# Interface edits in a minibinder designed against GrlR

Target, the type III secretion system negative regulator GrlR from Nitrobacteraceae: MLQNGLYSIAFNAGLGGSGGAGVVVLCDGVLLGGDSSLLYKGAYSQRDGKFEATVRTSRHANEIPSLFGLDEATLSFAGTIIRGDARGFGASPQVPDIRLEVHLKFRAPI

Starting minibinder, 84 residues: MSREDRKLLRDIARQLALLLEFQEVFKDSKSEDLIRRIFRYLERGFEKFRREYEKDPSNEELRREYEETRREFEEARRKYLASN

All structures and binding outcomes described here are computed, and none has been measured.

The site lies mostly on the target's β-strands, where Leu6, Val23, Val25, Cys27, Val30, Leu32 and Leu39 form a nonpolar surface alongside Gly33 and Gly34. Target Lys41, His60 and Arg107 add polar and charged groups. The starting binder meets this surface with helices 1 and 3 and the segment between them, which includes helix 2. Each variant is built on and compared with the baseline, the best design so far.

## p.Leu8Gln

Under p.Leu8Gln, the predicted interface becomes much weaker, and the starting design remains the baseline. Binder Leu8, in helix 1, rests against target Arg107, whereas glutamine only grazes target Arg107 and Ala108. The neutral amide probably gives up packing along the arginine's hydrocarbon stem without supplying a compensating interaction.

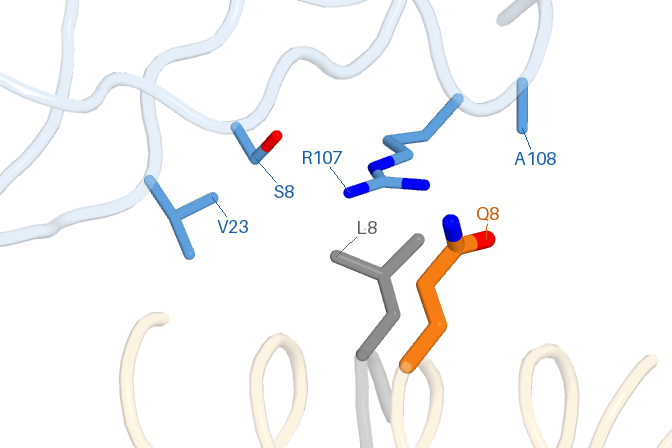
The p.Leu8Gln edit, with the old side chain in gray, the new one in orange, and target Ser8, Val23, Arg107 and Ala108 in blue. Throughout, dashed lines are the polar contacts of just the one model drawn; the text goes by what most predictions agree on, which may be fewer bonds.

## p.Arg37Gln

Predicted affinity after p.Arg37Gln stands about level with the baseline, and the edit is not kept. Either side chain at this helix 3 position lies against target Ile110, suggesting that the charge is dispensable. Elsewhere, binder Gln15 gains a hydrogen bond to the target Val23 backbone, while binder Tyr41 loses contact with target Ile110.

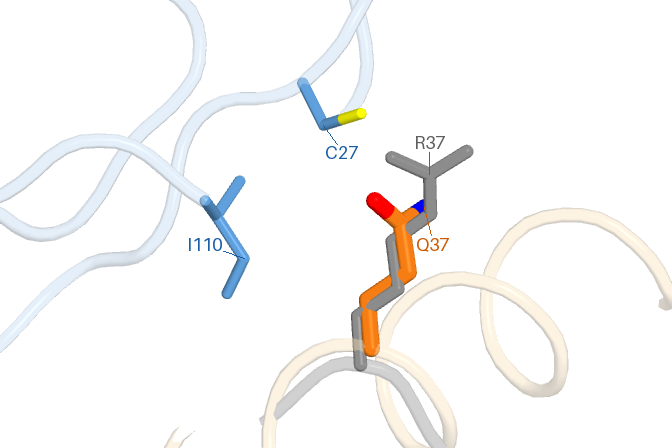
The p.Arg37Gln edit beside target Cys27 and Ile110.

## p.Glu4Gln, p.Gln15Ser, p.Leu18Phe and p.Phe26Arg

The variant combining p.Glu4Gln, p.Gln15Ser, p.Leu18Phe and p.Phe26Arg seems, as modelled, to bind far less strongly than the baseline and is dropped. Binder Gln4 and Ser15 lose their predecessors' hydrogen bonds with target Arg107 and Gly34, respectively, although binder Phe18 still meets target His60.

Binder Phe26 lies against target Leu32 and Lys41, but arginine finds no stable partner, and the binder Val25 backbone loses its hydrogen bond to that lysine. These losses plausibly add up, though no single edit can be blamed.

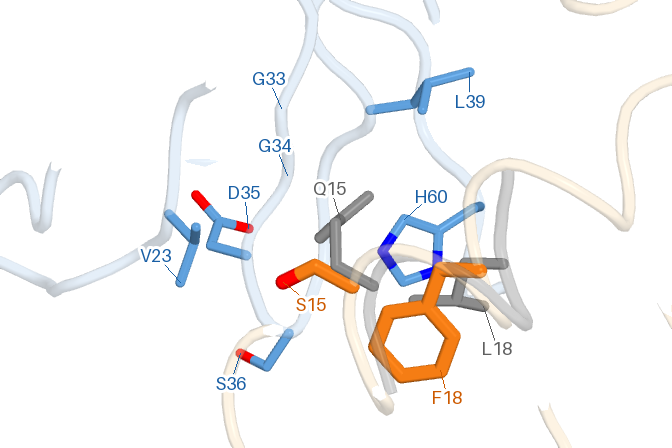
The p.Gln15Ser and p.Leu18Phe edits near target Val23, Gly34, Leu39 and His60.

## p.Ile12Leu

Carrying p.Ile12Leu, the binder is expected to attach more firmly, and this variant becomes the baseline. In helix 1, isoleucine contacts target Leu6 and Val23, while leucine retains only Leu6. However, binder Leu8, Gln15 and Leu19 gain packing with target Leu6, Asp35 and Leu39, respectively.

The benefit may come from better seating of the whole helix, even though binder Gln15 loses its hydrogen bond to target Gly34 and binder Phe26 loses contact with target Leu32.

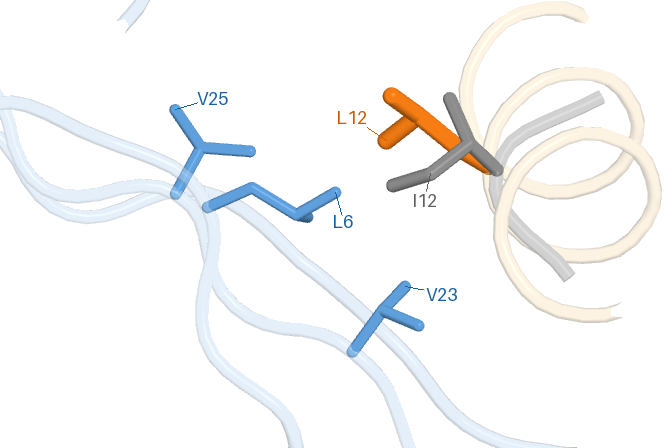
The p.Ile12Leu edit with target Leu6, Val23 and Val25.

## p.Leu34Val

The computed effect of p.Leu34Val on binding is favorable, and the edit joins the baseline. Binder Leu34, in helix 3, sits against target Val25, Cys27, Val30 and Leu32, and valine keeps all but Val25. The shorter hydrophobic side chain may fit this patch more comfortably, but the contacts alone do not explain the gain.

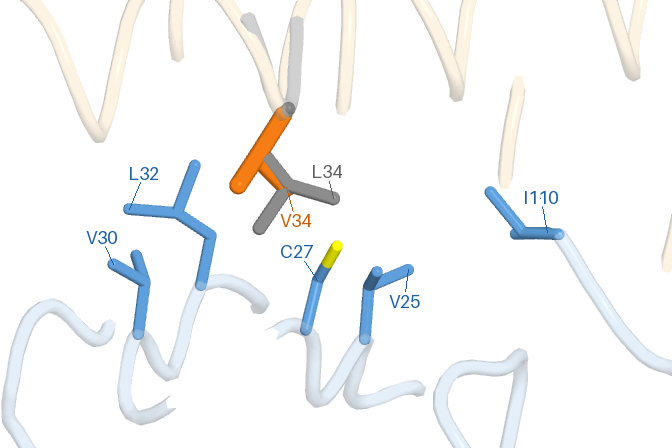
The p.Leu34Val edit among target Val25, Cys27, Val30 and Leu32.

## p.Leu18Ala

Under p.Leu18Ala, the modelled interface becomes neither appreciably stronger nor weaker, so leucine stays. Alanine at this helix 1 position still touches target His60, which suggests that the contact needs little side-chain bulk.

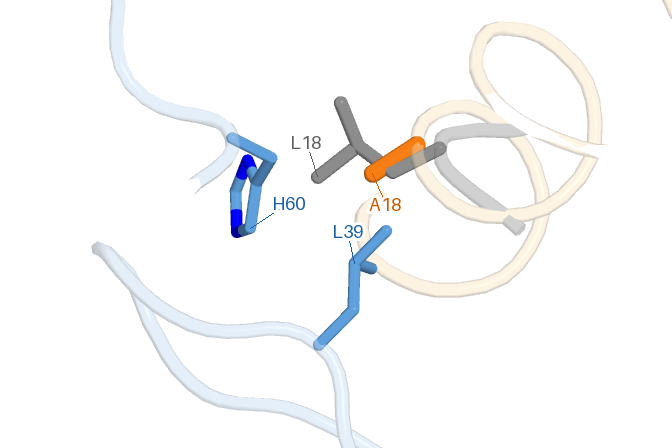
The p.Leu18Ala edit beside target Leu39 and His60.

## p.Ile38Phe

Predicted affinity after p.Ile38Phe stands below that of the baseline, which keeps isoleucine. Binder Ile38, in helix 3, contacts target Val25, and the larger ring also reaches target Leu6. Binder Leu18, Leu19 and Ser31 gain contacts as well.

Meanwhile, binder Leu8 parts from target Leu6, and binder Gln15 loses both packing and a hydrogen bond with target Asp35. The ring may crowd a surface shared with helix 1, costing more than the new contacts return.

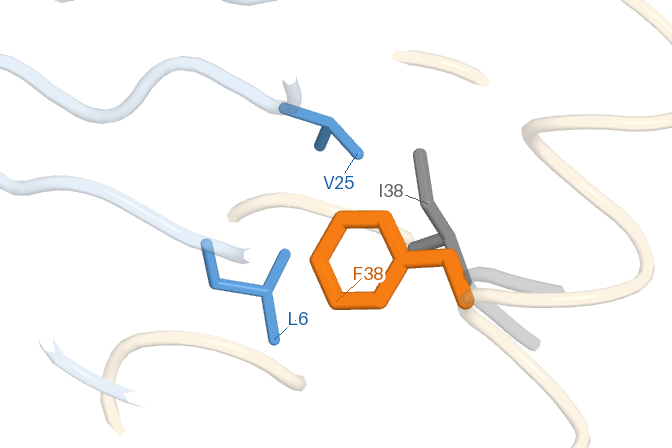
The p.Ile38Phe edit with target Leu6 and Val25.

## p.Glu4Trp, p.Leu12Phe, p.Leu18Gln and p.Val34Phe

The variant with p.Glu4Trp, p.Leu12Phe, p.Leu18Gln and p.Val34Phe appears in the prediction to bind far less strongly than the baseline and is discarded. In the baseline, binder Glu4 forms a salt bridge with target Arg107, while binder Leu12, Leu18 and Val34 meet target Leu6, His60 and the patch around Val30, respectively.

The variant cannot be placed reliably on the target, so its contacts are unknown. Overcrowding by the aromatic side chains is possible, but the edits' effects cannot be separated.

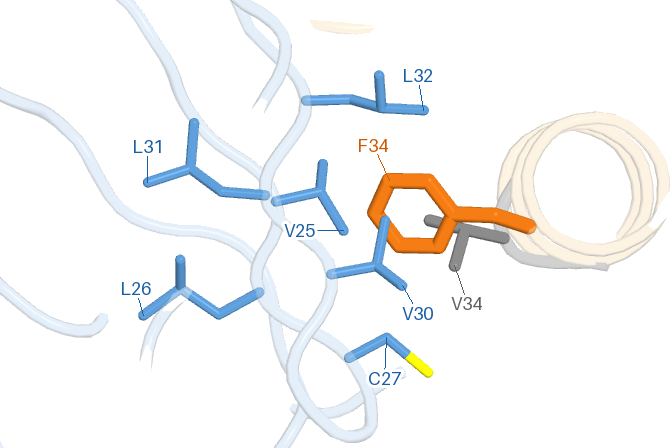
The p.Val34Phe edit with target Val25, Cys27, Val30 and Leu32.

## p.Phe22His

Carrying p.Phe22His, the binder is predicted to attach about as firmly as before, and the baseline is unchanged. Binder Phe22, in the loop after helix 1, touches target Leu39 and His60. The more polar histidine keeps only Leu39, so the ring's contact with His60 seems to matter little.

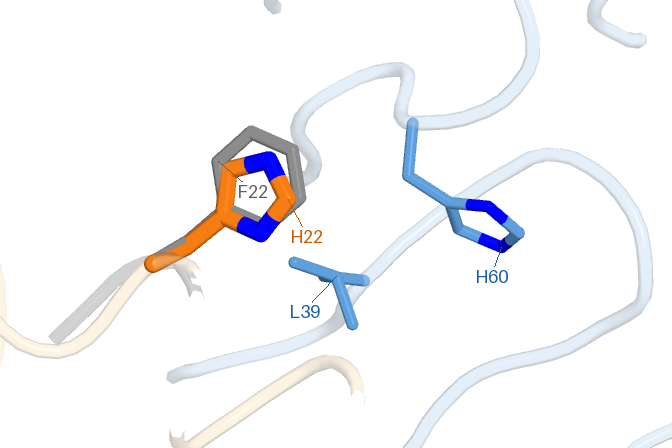
The p.Phe22His edit near target Leu39 and His60.

## p.Gln15Val, p.Leu19Ile, p.Phe22Arg and p.Lys30Arg

The joint effect of p.Gln15Val, p.Leu19Ile, p.Phe22Arg and p.Lys30Arg on predicted binding is favorable, and all four enter the baseline. In helix 1, binder Val15 gives up glutamine's packing and hydrogen bond with target Asp35, keeps target Val23 and Gly34, and adds Gly33. A compact nonpolar group may suit these glycines, which leave the strand backbone accessible. Binder Ile19 only brushes target Leu32 and Leu39, loosening leucine's hold on the latter, while binder Leu18 now reaches Leu39.

Binder Arg22 keeps target Leu39 and trades the His60 contact for a hydrogen bond to the target Arg59 backbone. In helix 3, binder Arg30 preserves lysine's contact with target Val30 and adds a hydrogen bond to the target Asp28 backbone. This variant does not isolate the source of the gain.

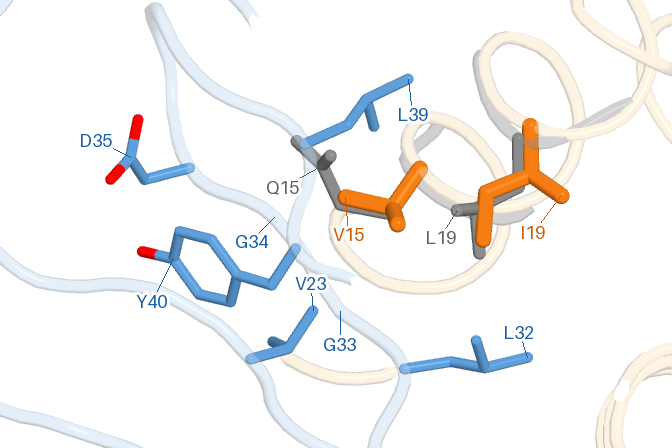
The p.Gln15Val and p.Leu19Ile edits with target Val23, Leu32, Gly33, Gly34, Asp35 and Leu39.

## p.Arg30Ser

Under p.Arg30Ser, the computed interface stays about as strong, and arginine is retained. The short serine loses the hydrogen bond to target Asp28 and scarcely reaches target Val30. Neither interaction therefore appears essential to the preceding improvement.

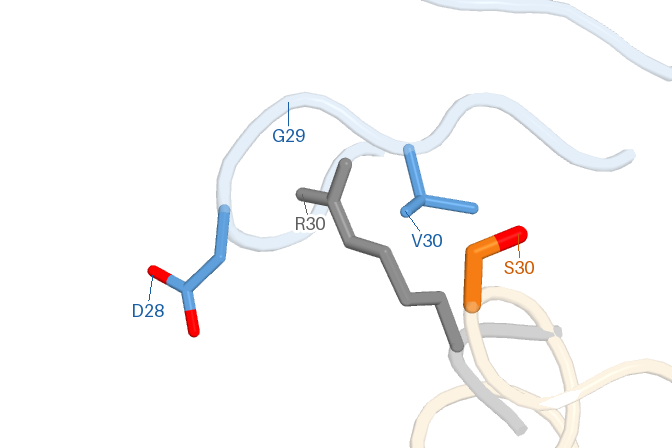
The p.Arg30Ser edit beside target Asp28, Gly29 and Val30.

## p.Leu8Glu

Expected affinity after p.Leu8Glu stands roughly level with the baseline, so leucine remains. Binder Leu8 now contacts target Leu6, Val23 and Arg107. Glutamate loses Val23 but keeps the others and forms a salt bridge with Arg107. Charge pairing may provide the compensation that glutamine lacks, although the two edits are made on different baselines.

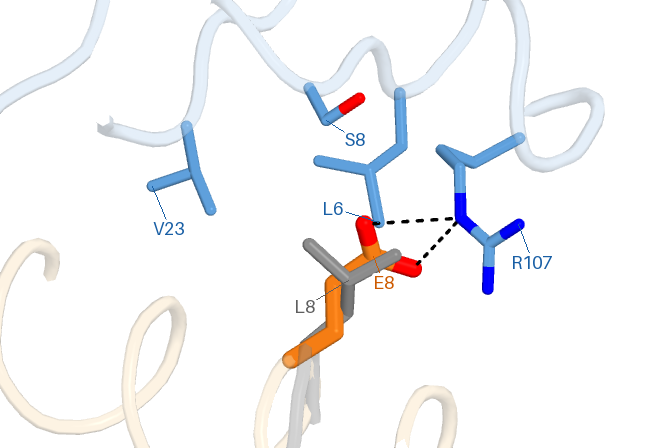
The p.Leu8Glu edit among target Leu6, Ser8, Val23 and Arg107.

## p.Asp5Ser

The p.Asp5Ser variant seems, as modelled, to bind about as strongly as the baseline and is not adopted. Binder Asp5, early in helix 1, forms a salt bridge with target Arg107, whereas serine makes no lasting contact. Binder Glu4 pairs with the same arginine and may cushion the loss.

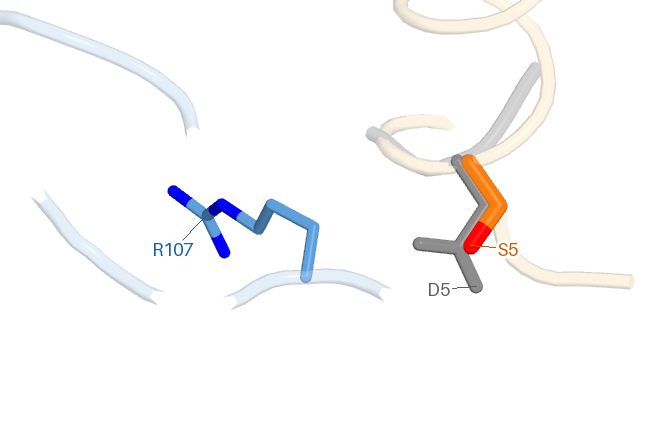
The p.Asp5Ser edit with target Arg107.

## p.Arg22His

Carrying p.Arg22His, the binder is expected to attach with similar firmness, and arginine stays. Histidine preserves packing against target Leu39 but lacks the hydrogen bond to target Arg59, implying that this bond contributes little net benefit.

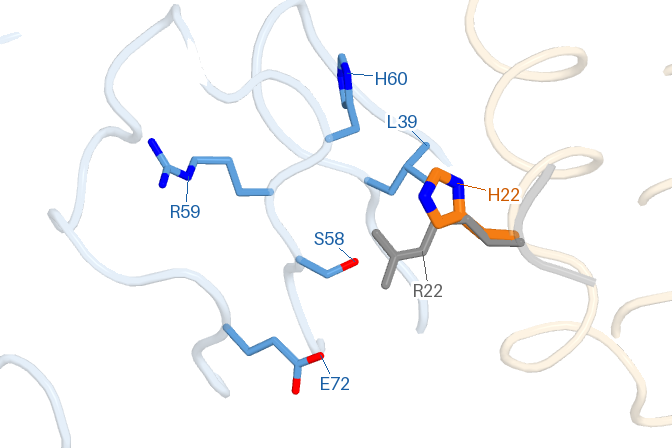
The p.Arg22His edit near target Leu39, Ser58, Arg59 and His60.

## p.Arg22Lys

The predicted effect of p.Arg22Lys on binding is essentially neutral, leaving the baseline in place. Lysine also keeps target Leu39 and loses the bond to target Arg59. Contact with Leu39, shared by every residue tried here, may matter more than charge or aromaticity.

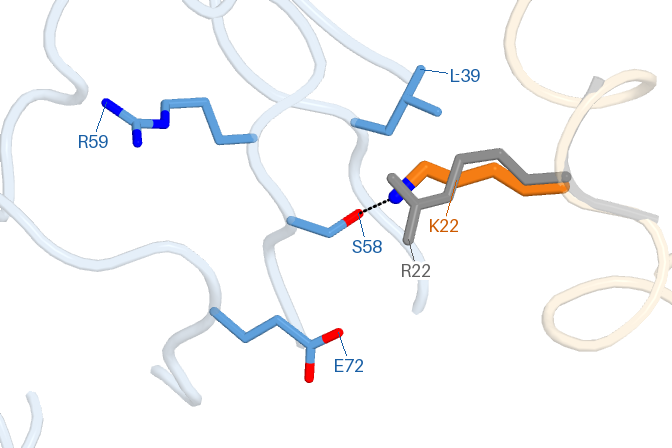
The p.Arg22Lys edit near target Leu39, Ser58, Arg59 and Glu72.

## p.Leu12Met

Under p.Leu12Met, the modelled interface keeps about the same strength, and the edit is set aside. The flexible methionine retains target Leu6 and adds Val23, while binder Glu4 loses its salt bridge with target Arg107. These changes may offset each other, or both may be minor.

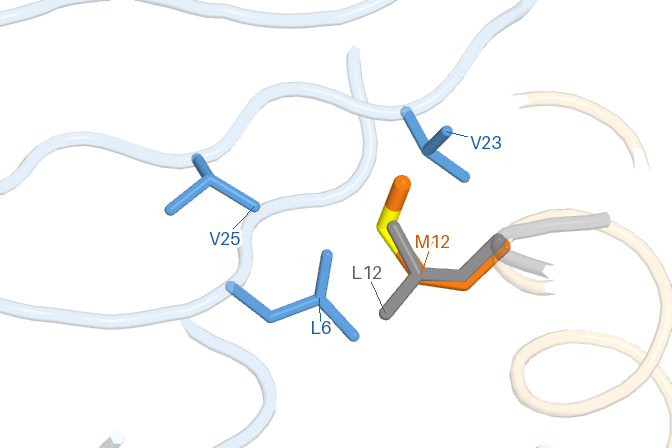
The p.Leu12Met edit with target Leu6, Val23 and Val25.

## p.Leu12Val

Computed affinity after p.Leu12Val stands about level with the baseline, which retains leucine. Valine still contacts target Leu6, and the salt bridge from binder Glu4 to target Arg107 is again lost. Because valine is β-branched like isoleucine, branching alone is unlikely to explain the earlier gain from p.Ile12Leu.

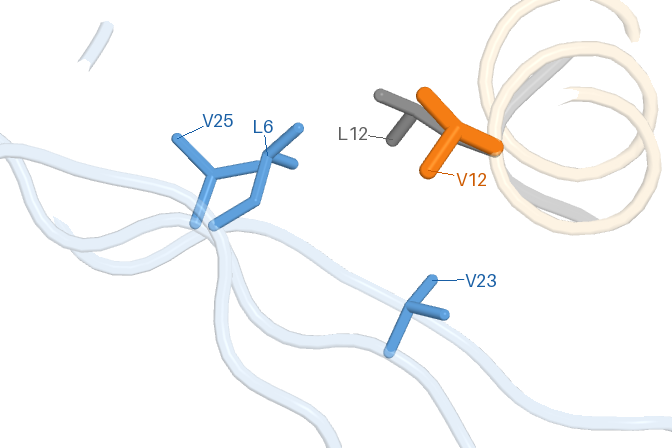
The p.Leu12Val edit beside target Leu6, Val23 and Val25.

## p.Leu18Phe

The p.Leu18Phe variant appears in the prediction to bind about as strongly as the baseline and is not carried forward. Both side chains lie against target Leu39 and His60. With alanine also tolerated, this position seems permissive about size.

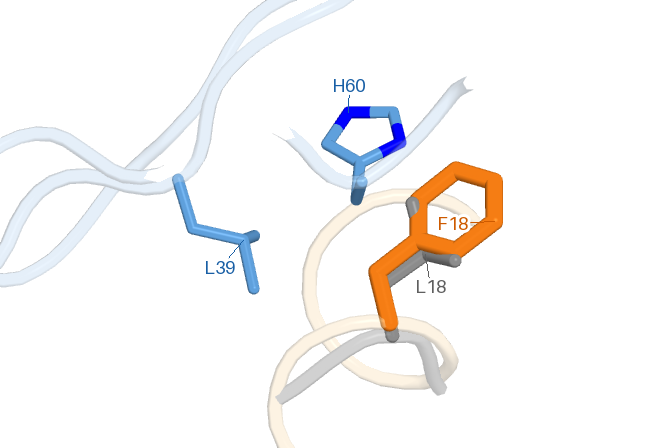
The p.Leu18Phe edit with target Leu39 and His60.

## p.Glu4Tyr

Carrying p.Glu4Tyr, the binder is predicted to attach with much the same firmness, so glutamate stays. Tyrosine replaces the salt bridge to target Arg107 with packing against that residue. Aromatic rings can associate favorably with arginine, which may make up for the lost charge pair.

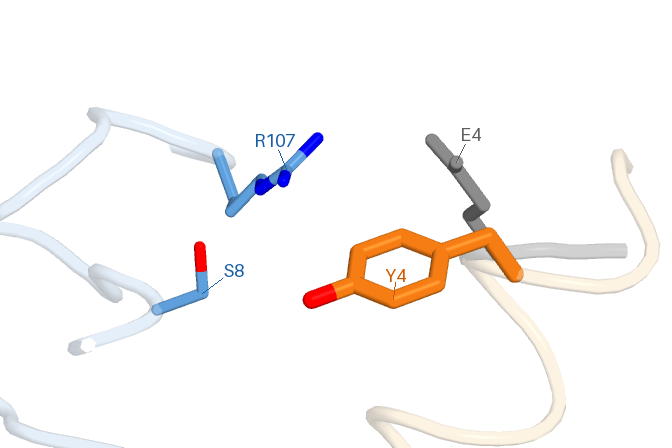
The p.Glu4Tyr edit near target Ser8 and Arg107.

## Final design and what the target favors

The best design overall has this sequence: MSREDRKLLRDLARVLALILERQEVFKDSRSEDVIRRIFRYLERGFEKFRREYEKDPSNEELRREYEETRREFEEARRKYLASN

It carries p.Ile12Leu, p.Gln15Val, p.Leu19Ile, p.Phe22Arg, p.Lys30Arg and p.Leu34Val. Its predicted binding is far better than that of the starting design, and its interface is modelled with confidence.

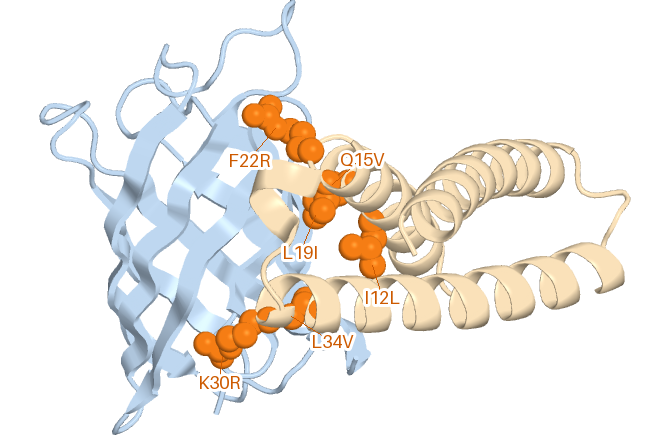
The final complex, with the target in pale blue, the binder in pale orange, and side chains that differ from the start as orange spheres.

The predictions favor moderately sized aliphatic side chains over the target's nonpolar strands. Binder Leu8 and Leu12 cover target Leu6, with methionine or valine also accepted at position 12. Binder Val15, introduced only alongside other edits, covers target Val23, Gly33 and Gly34. Binder Val34 and Ile38 both meet target Val25 in the final complex, with Val34 also covering target Cys27, Val30 and Leu32.

Around this core, binder Phe26 lies against target Leu32 and Lys41, binder Asp28 and the binder Val25 backbone engage that lysine, and binder Tyr41 spans target Leu6, Ala108 and Ile110. None of these positions is tested alone. Binder positions 4, 5, 18, 22, 30 and 37 tolerate the single edits tried, even where a salt bridge or hydrogen bond disappears.

The predictions disfavor glutamine at binder position 8, where packing or charge pairing with target Arg107 seems useful, and phenylalanine at position 38. They also argue, less specifically, against adding several aromatic side chains at once or stripping contacts from positions 4, 15 and 26 together.